# Swaps in a minibinder against a META domain-containing protein

The target was a META domain-containing protein from Moraxellaceae.

Target sequence: MKHYWVWMLLPFCLWSCSTERTLTVKKPIPSAVPPVKARVMQVGEPTTTSEIKVYGYIPDSFENSAWQFMQVNGHRLATGDLAPVIRFTYGQLSGTTGCNVYNARYHRDGLWLNVFALKMGIQPCDSLLEQQMLIHTAISQVRSVRIIQSNNYLALLDANNKLLAELKPVKVKEGS

Starting binder: DEIKEAIEEYISLALNFLDFLADNEGWGDLYSVKVAYTLEGELLYDVNVSPELPEEGKEFLKRFFRTFKKAFKKFVKRLQ

Predicted structure:
Amino acid sequence: MKHYWVWMLLPFCLWSCSTERTLTVKKPIPSAVPPVKARVMQVGEPTTTSEIKVYGYIPDSFENSAWQFMQVNGHRLATGDLAPVIRFTYGQLSGTTGCNVYNARYHRDGLWLNVFALKMGIQPCDSLLEQQMLIHTAISQVRSVRIIQSNNYLALLDANNKLLAELKPVKVKEGS
Amino acid sequence: DEIKEAIEEYISLALNFLDFLADNEGWGDLYSVKVAYTLEGELLYDVNVSPELPEEGKEFLKRFFRTFKKAFKKFVKRLQ
Repeated sequence: MKHYWVWMLLPFCLWSCSTERTLTVKKPIPSAVPPVKARVMQVGEPTTTSEIKVYGYIPDSFENSAWQFMQVNGHRLATGDLAPVIRFTYGQLSGTTGCNVYNARYHRDGLWLNVFALKMGIQPCDSLLEQQMLIHTAISQVRSVRIIQSNNYLALLDANNKLLAELKPVKVKEGS
Repeated sequence: DEIKEAIEEYISLALNFLDFLADNEGWGDLYSVKVAYTLEGELLYDVNVSPELPEEGKEFLKRFFRTFKKAFKKFVKRLQ
């Protein structure tokens, strides 16, 4: 038997000891950031500077509000019967991907949003796989929220203040 | 090269989503997957399941990859 194939298993698996710099990153803990009452707020410099959105503060009615996802990461989402929606209800969030229901818990401190315990249904969704992937991405990556002053849409931002999603307000159902 | 990066990002997002769904059901450690692709939009996959995976889990994986294969082909066509 030839021995030369044994040598191909070993030489390329060496990850040199990387010089690890321990980044002391605390878990995103909702901090006691004072509420800001501002009609116009600019957050950080954008990474691509073609346009700066003007953001407002989050009203108390956010804690009982409903929204339709219009886009995630620049991809438009379905409208009509397949439209993905999200509802915030005093620390609980829920919605539909257009096919499956999902729910999670959240804690909000001013503009900061921490979402955890996300669960989503597994019903077959022939044409909505990408939409469900996008909803999952937006909810798992969100770290803060804003209102876009020009249209009153909700903006979800990631840890780097990059826009994840834009959502339009929808009516909160009466009597539900 | 940009096409390859877009394809691999799409696959990564889909596999992360599968991982999430499976973990919610308690199936996260009960299967493994190998994935490859062609630039013509074919997704190739090999799914190995533990004997402990219930029949519902096997059916879920079969449906997921059937859907993923179709979605992947459409995605690659849009990149062209």

None of these binders was made or assayed, so every structure and binding effect is a computed prediction.

## Around target I122 and L129

The first variant was L21->K, at a leucine in the binder's first helix that rested against target M120 and I122. The takeaway was that predicted binding deteriorated sharply, and the starting design remained the template. No reliable complex emerged, possibly because a charged side chain suited this nonpolar patch poorly.

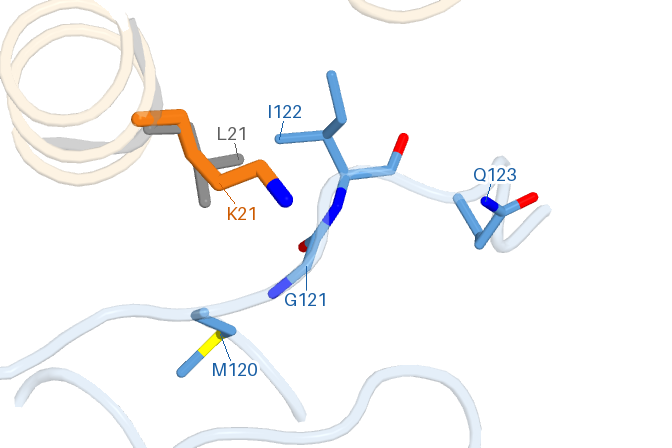
L21->K near target M120, G121 and I122, with the old side chain in gray, the new one in orange and target residues in blue. In every panel, a dashed line is a polar contact in that particular model; the text counts only contacts that most of the models share.

L21->Y/T67->W changed the same leucine and a second-helix threonine that touched target D126 and L129. Predicted binding after these swaps was greatly reduced. The binder could not be placed with confidence; either large ring may have crowded the interface.

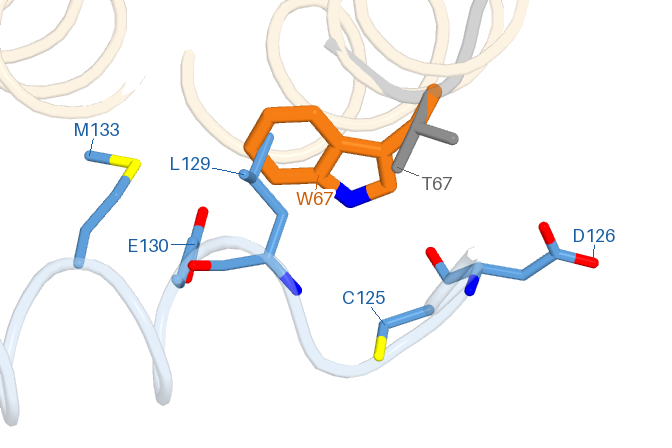
T67->W beside target D126, L129 and E130.

N24->Q/T67->N paired another swap of that threonine with one at binder N24, which lay against target K119. Carrying both, the binder was predicted to bind better, and it became the template. Q24 kept the K119 contact and hydrogen-bonded to the backbone of target M120, while N67 kept both neighbors and hydrogen-bonded to target D126. Either new bond could have helped. Elsewhere, binder Y10 and L13 replaced A14 against target M133, binder F75 reached target H75, and binder L21 left target M120.

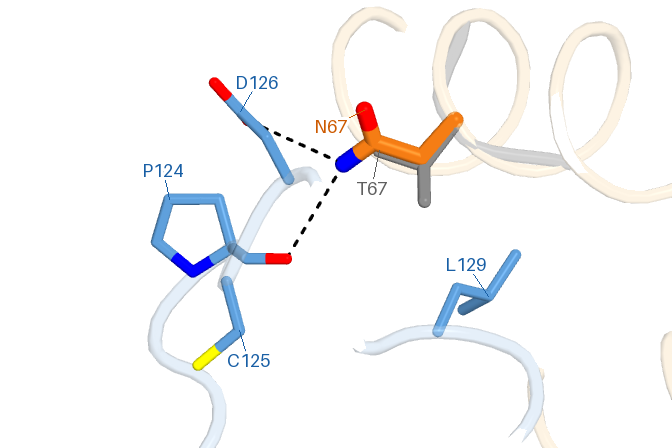
T67->N with target P124, D126 and L129.

## Along the binder's first helix

F17->G/E40->I removed a ring nestled among target M120, L129, Q132, M133 and H136, and changed a loop glutamate with no lasting target contact. The upshot was a steep fall in predicted binding, and the variant was dropped. There was no dependable pose. Glycine probably emptied the pocket and weakened the helix, though its effect was not isolated.

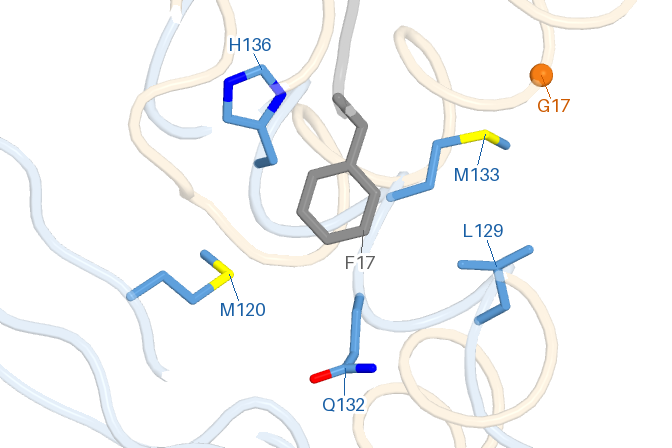
F17->G among target M120, L129, Q132, M133 and H136.

I11->F/L21->R replaced side chains that touched target L23 and I122, respectively. Modelled binding after the pair was far weaker than the template's. F11 found no stable partner, whereas R21 stayed on I122 and hydrogen-bonded to the backbone of target G121. The binder shifted, its W27 and F60 left I122, and its A14 replaced L13 against target M133. The new bond may have been poor compensation for lost nonpolar packing.

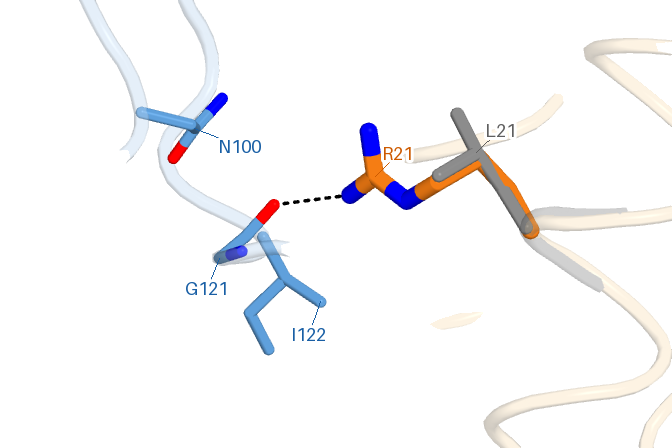
L21->R near target N100, G121 and I122.

Y10->I/Q24->L altered a tyrosine that hydrogen-bonded to target E130 and leaned on E130 and M133, plus the glutamine that engaged target K119 and M120. With these swaps, the binder was expected to bind far worse than the template. No trustworthy complex was obtained, but neither new side chain could supply the old hydrogen bonds, a plausible cause.

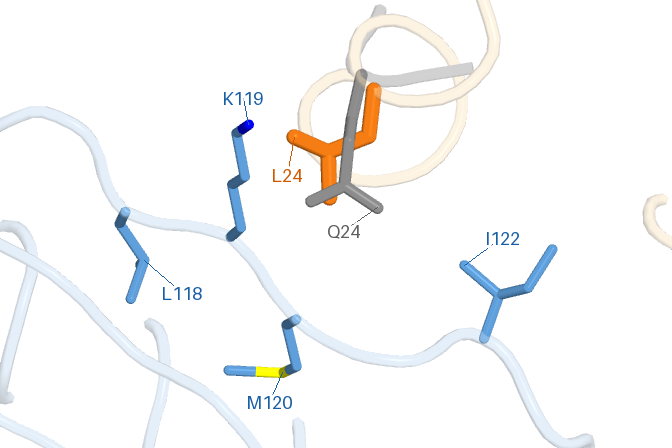
Q24->L beside target L118, K119 and M120.

Y10->L/V33->Y changed that tyrosine along with a strand valine whose backbone hydrogen-bonded to that of target V25. The verdict was a large drop in predicted binding, leaving the template unchanged. L10 held target M133 but lost E130, and Y33 only grazed target P28, with the backbone bond gone. In the shifted pose, binder L13 and F75 lost contacts while A14 gained one. Either missing hydrogen bond might have mattered.

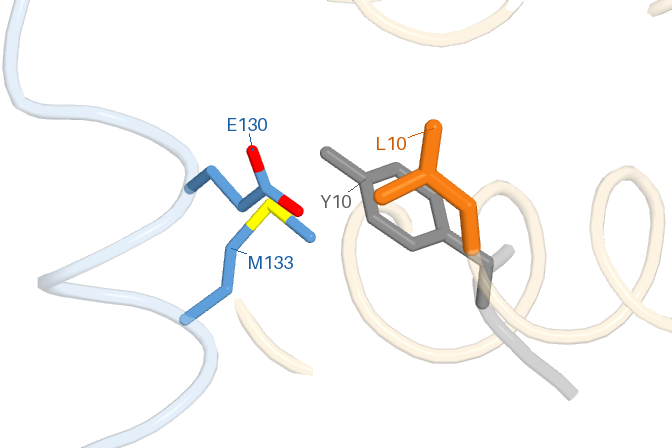
Y10->L with target E130 and M133.

N16->D put a negative charge on a first-helix position that only brushed target H136. Predicted binding after this swap improved, and the variant became the template. The pose moved, but D16 still made only glancing contact with H136, so the contacts did not explain the gain.

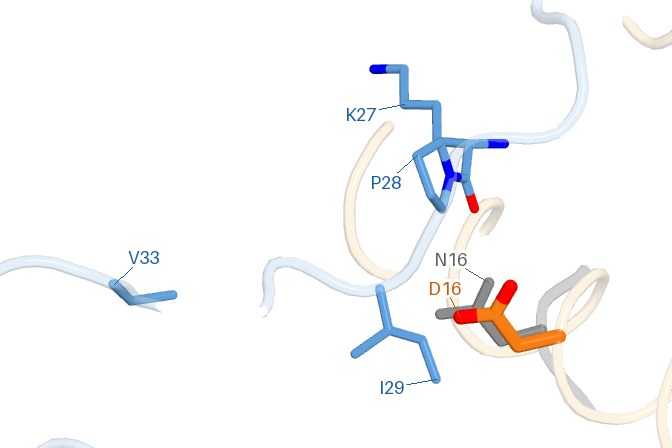
N16->D with target K27, P28 and I29.

## Around target E130

Y10->R/A71->D replaced the tyrosine on target E130 and M133 and a second-helix alanine at the fringe of E130. Carrying this pair, the binder was predicted to bind much worse than the template. R10 kept both neighbors and formed a salt bridge with E130, while D71 touched target L129 and brought its own negative charge close to E130. Binder F64 and N67 slipped off L129. Repulsion and disturbed packing may have outweighed the bridge.

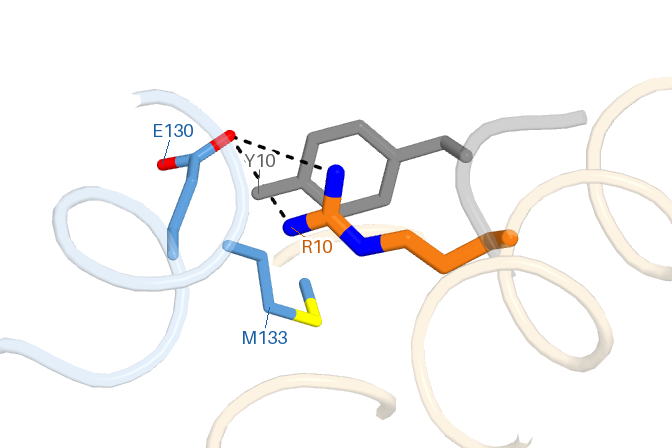
Y10->R beside target E130 and M133.

D16->N/A71->D restored the asparagine near target H136 and again changed the alanine that skimmed target E130. The result was far poorer predicted binding, so neither swap was kept. The binder moved, with N16 still marginal, D71 hydrogen-bonded to the E130 backbone and binder I11 touching target L23. Aspartate at 71 had now appeared in two large losses, suggesting a poor fit beside an acidic residue, although undoing the gain at 16 probably contributed here.

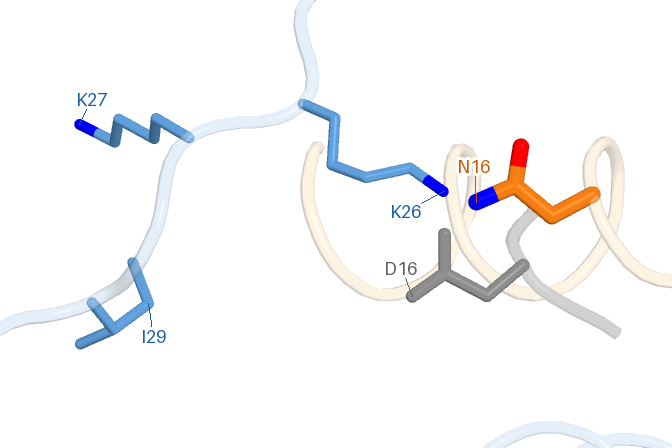
D16->N with target K26, K27 and I29.

E25->I/R78->N changed a glutamate lying against target I122 and the second-helix arginine that formed a salt bridge with target E130. Computed binding after these swaps fell far below the template's. I25 still met I122, but binder W27 lost that contact as the pose changed, and N78 had no consistent partner. Short, neutral asparagine could not replace the salt bridge, which was likely part of the cost.

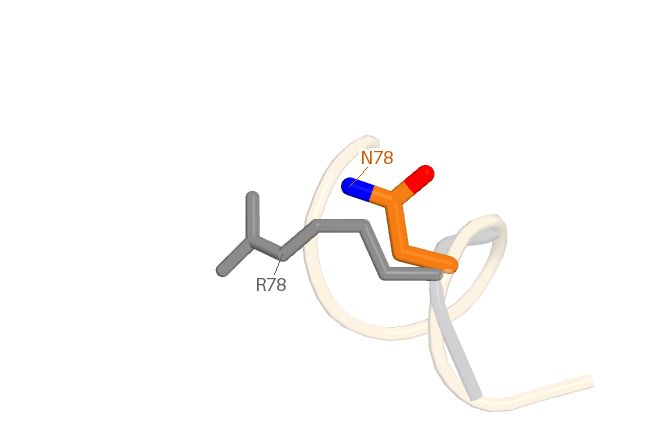
R78->N, with no target residue near enough to be drawn.

## The pocket at target M120 and the nearby loop

F17->W/E25->S enlarged the ring that sat against target M120, Q132, M133 and H136, and shortened the glutamate on target I122. Bearing both, the binder was expected to bind far worse than the template. In a shifted pose, W17 touched target L129 in place of M120, and S25 scarcely reached I122. The pocket may have fitted phenylalanine better, but thinner packing on I122 was another possible cause.

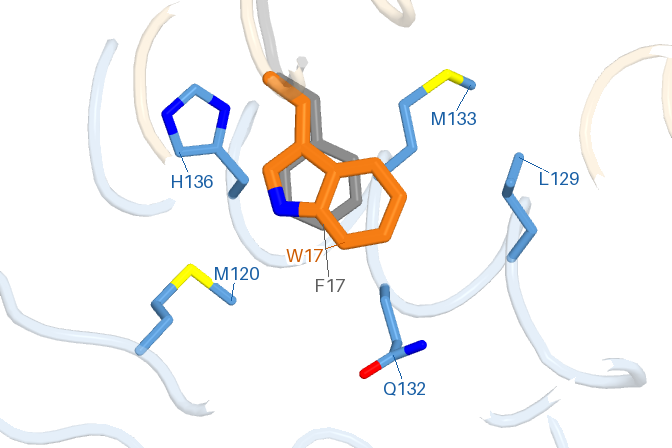
F17->W among target M120, L129, Q132, M133 and H136.

N67->K replaced the asparagine that hydrogen-bonded to target D126 and lay against D126 and L129. The takeaway for this single swap was a severe loss of predicted binding, and N67 stayed. K67 retained both neighbors and even formed a salt bridge with D126, so the contacts offered no clear explanation. The binder did move, perhaps because the site could not easily accommodate a long side chain.

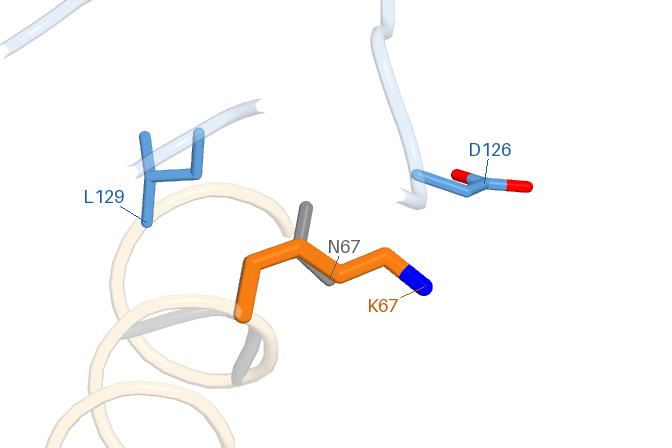
N67->K with target D126 and L129.

## The target's N-terminal stretch and the helix at E130

D19->N removed the charge from a first-helix residue in faint contact with target K26. Predicted binding after the swap was essentially unchanged, and the template kept D19. The pose adjusted and N19 settled against target P28, suggesting that this position tolerated either acid or amide.

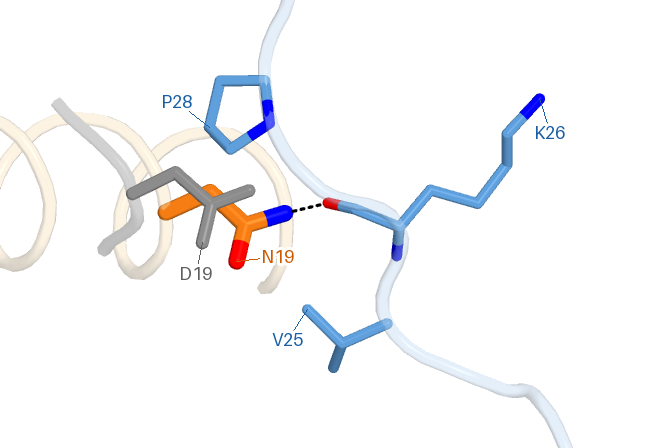
D19->N near target V25, K26 and P28.

Y10->R/R78->D changed two partners of target E130: the hydrogen-bonding tyrosine, which also touched target M133, and the salt-bridging arginine. Carrying these swaps, the binder was predicted to bind far worse than the template. No convincing pose was found. D78 would have faced a like charge on E130, and arginine at 10 apparently could not compensate.

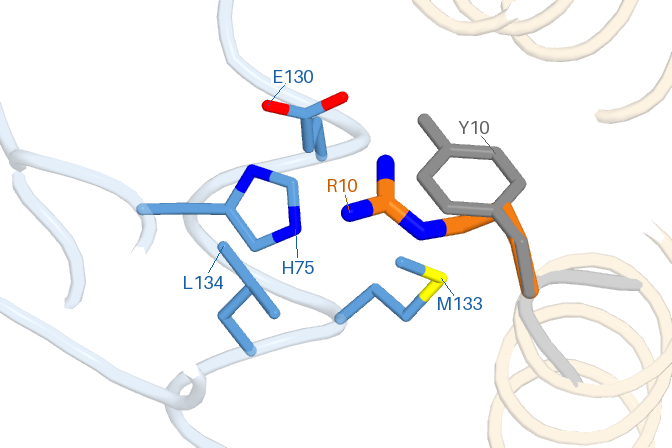
Y10->R with target H75, E130, M133 and L134.

A14->Y/E52->D enlarged a first-helix alanine that hardly reached target M133 and shortened a loop glutamate with no regular target contact. The upshot was improved predicted binding, and this variant became the template. Y14 lay across target L129, E130 and M133, while binder Y10 gave up M133 as the pose moved. D52 remained without a partner. The ring probably filled unused space against the target helix, though the two swaps were never separated.

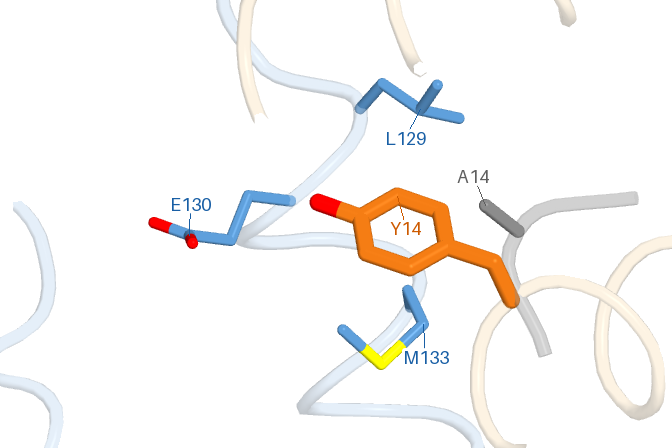
A14->Y beside target L129, E130 and M133.

E2->K/D16->S reversed the charge of a residue resting on target M41 and replaced the aspartate at the edge of target H136. Modelled binding after the pair held about steady, and the template stayed. In the shifted pose, K2 had no lasting contact and S16 still only brushed H136. Unless the effects cancelled, neither the M41 contact nor the charge at 16 seemed essential in this template.

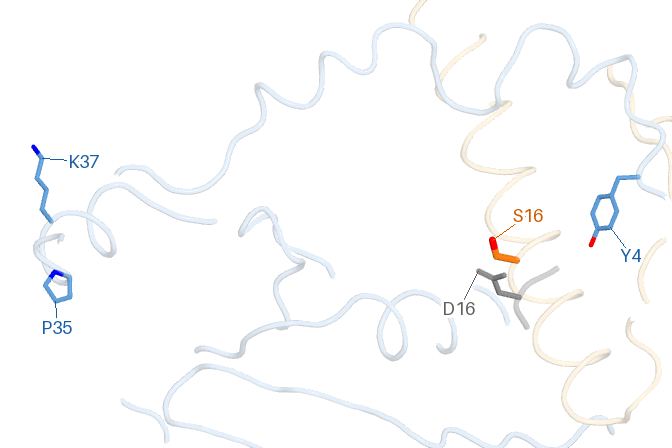
D16->S with target Y4, P35 and K37.

## The whole interface

The best design carried A14->Y/N16->D/N24->Q/E52->D/T67->N and was predicted to bind far better than the start.

Final binder: DEIKEAIEEYISLYLDFLDFLADQEGWGDLYSVKVAYTLEGELLYDVNVSPDLPEEGKEFLKRFFRNFKKAFKKFVKRLQ

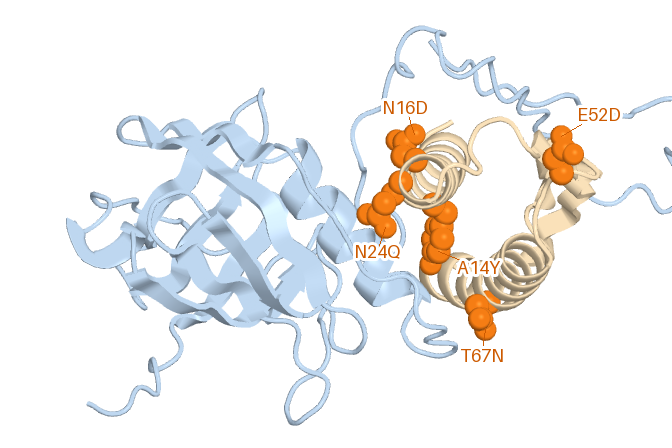
The final complex, with the target in pale blue, the binder in pale orange and side chains that differ from the start as orange spheres.

The predictions favored a nonpolar center. Binder F17 sat among target M120, L129, Q132, M133 and H136, binder F20 covered target L118 to M120 and H136, and binder L21 and W27 met target I122. Binder L13, Y14 and F64 extended this packing along the target helix, where tyrosine at 14 appeared preferable to alanine.

Around that center, they favored polar groups of suitable reach: binder Q24 for the backbone of target M120, binder N67 and R63 for target D126, and binder Y10 and R78 for target E130. Aspartate at binder position 16 was preferred to asparagine for no evident reason, while positions 2 and 19 looked tolerant.

The clearest binder swap to avoid was lysine at 67, which lowered predicted binding by itself despite its salt bridge. Charge at 21 was also disfavored, with lysine costly on its own. On the less direct evidence of paired swaps, the predictions argued against glycine or tryptophan at 17, large rings at 21 and 67, an acid at 71 or 78, and giving up the polar contacts of Y10, Q24 or R78.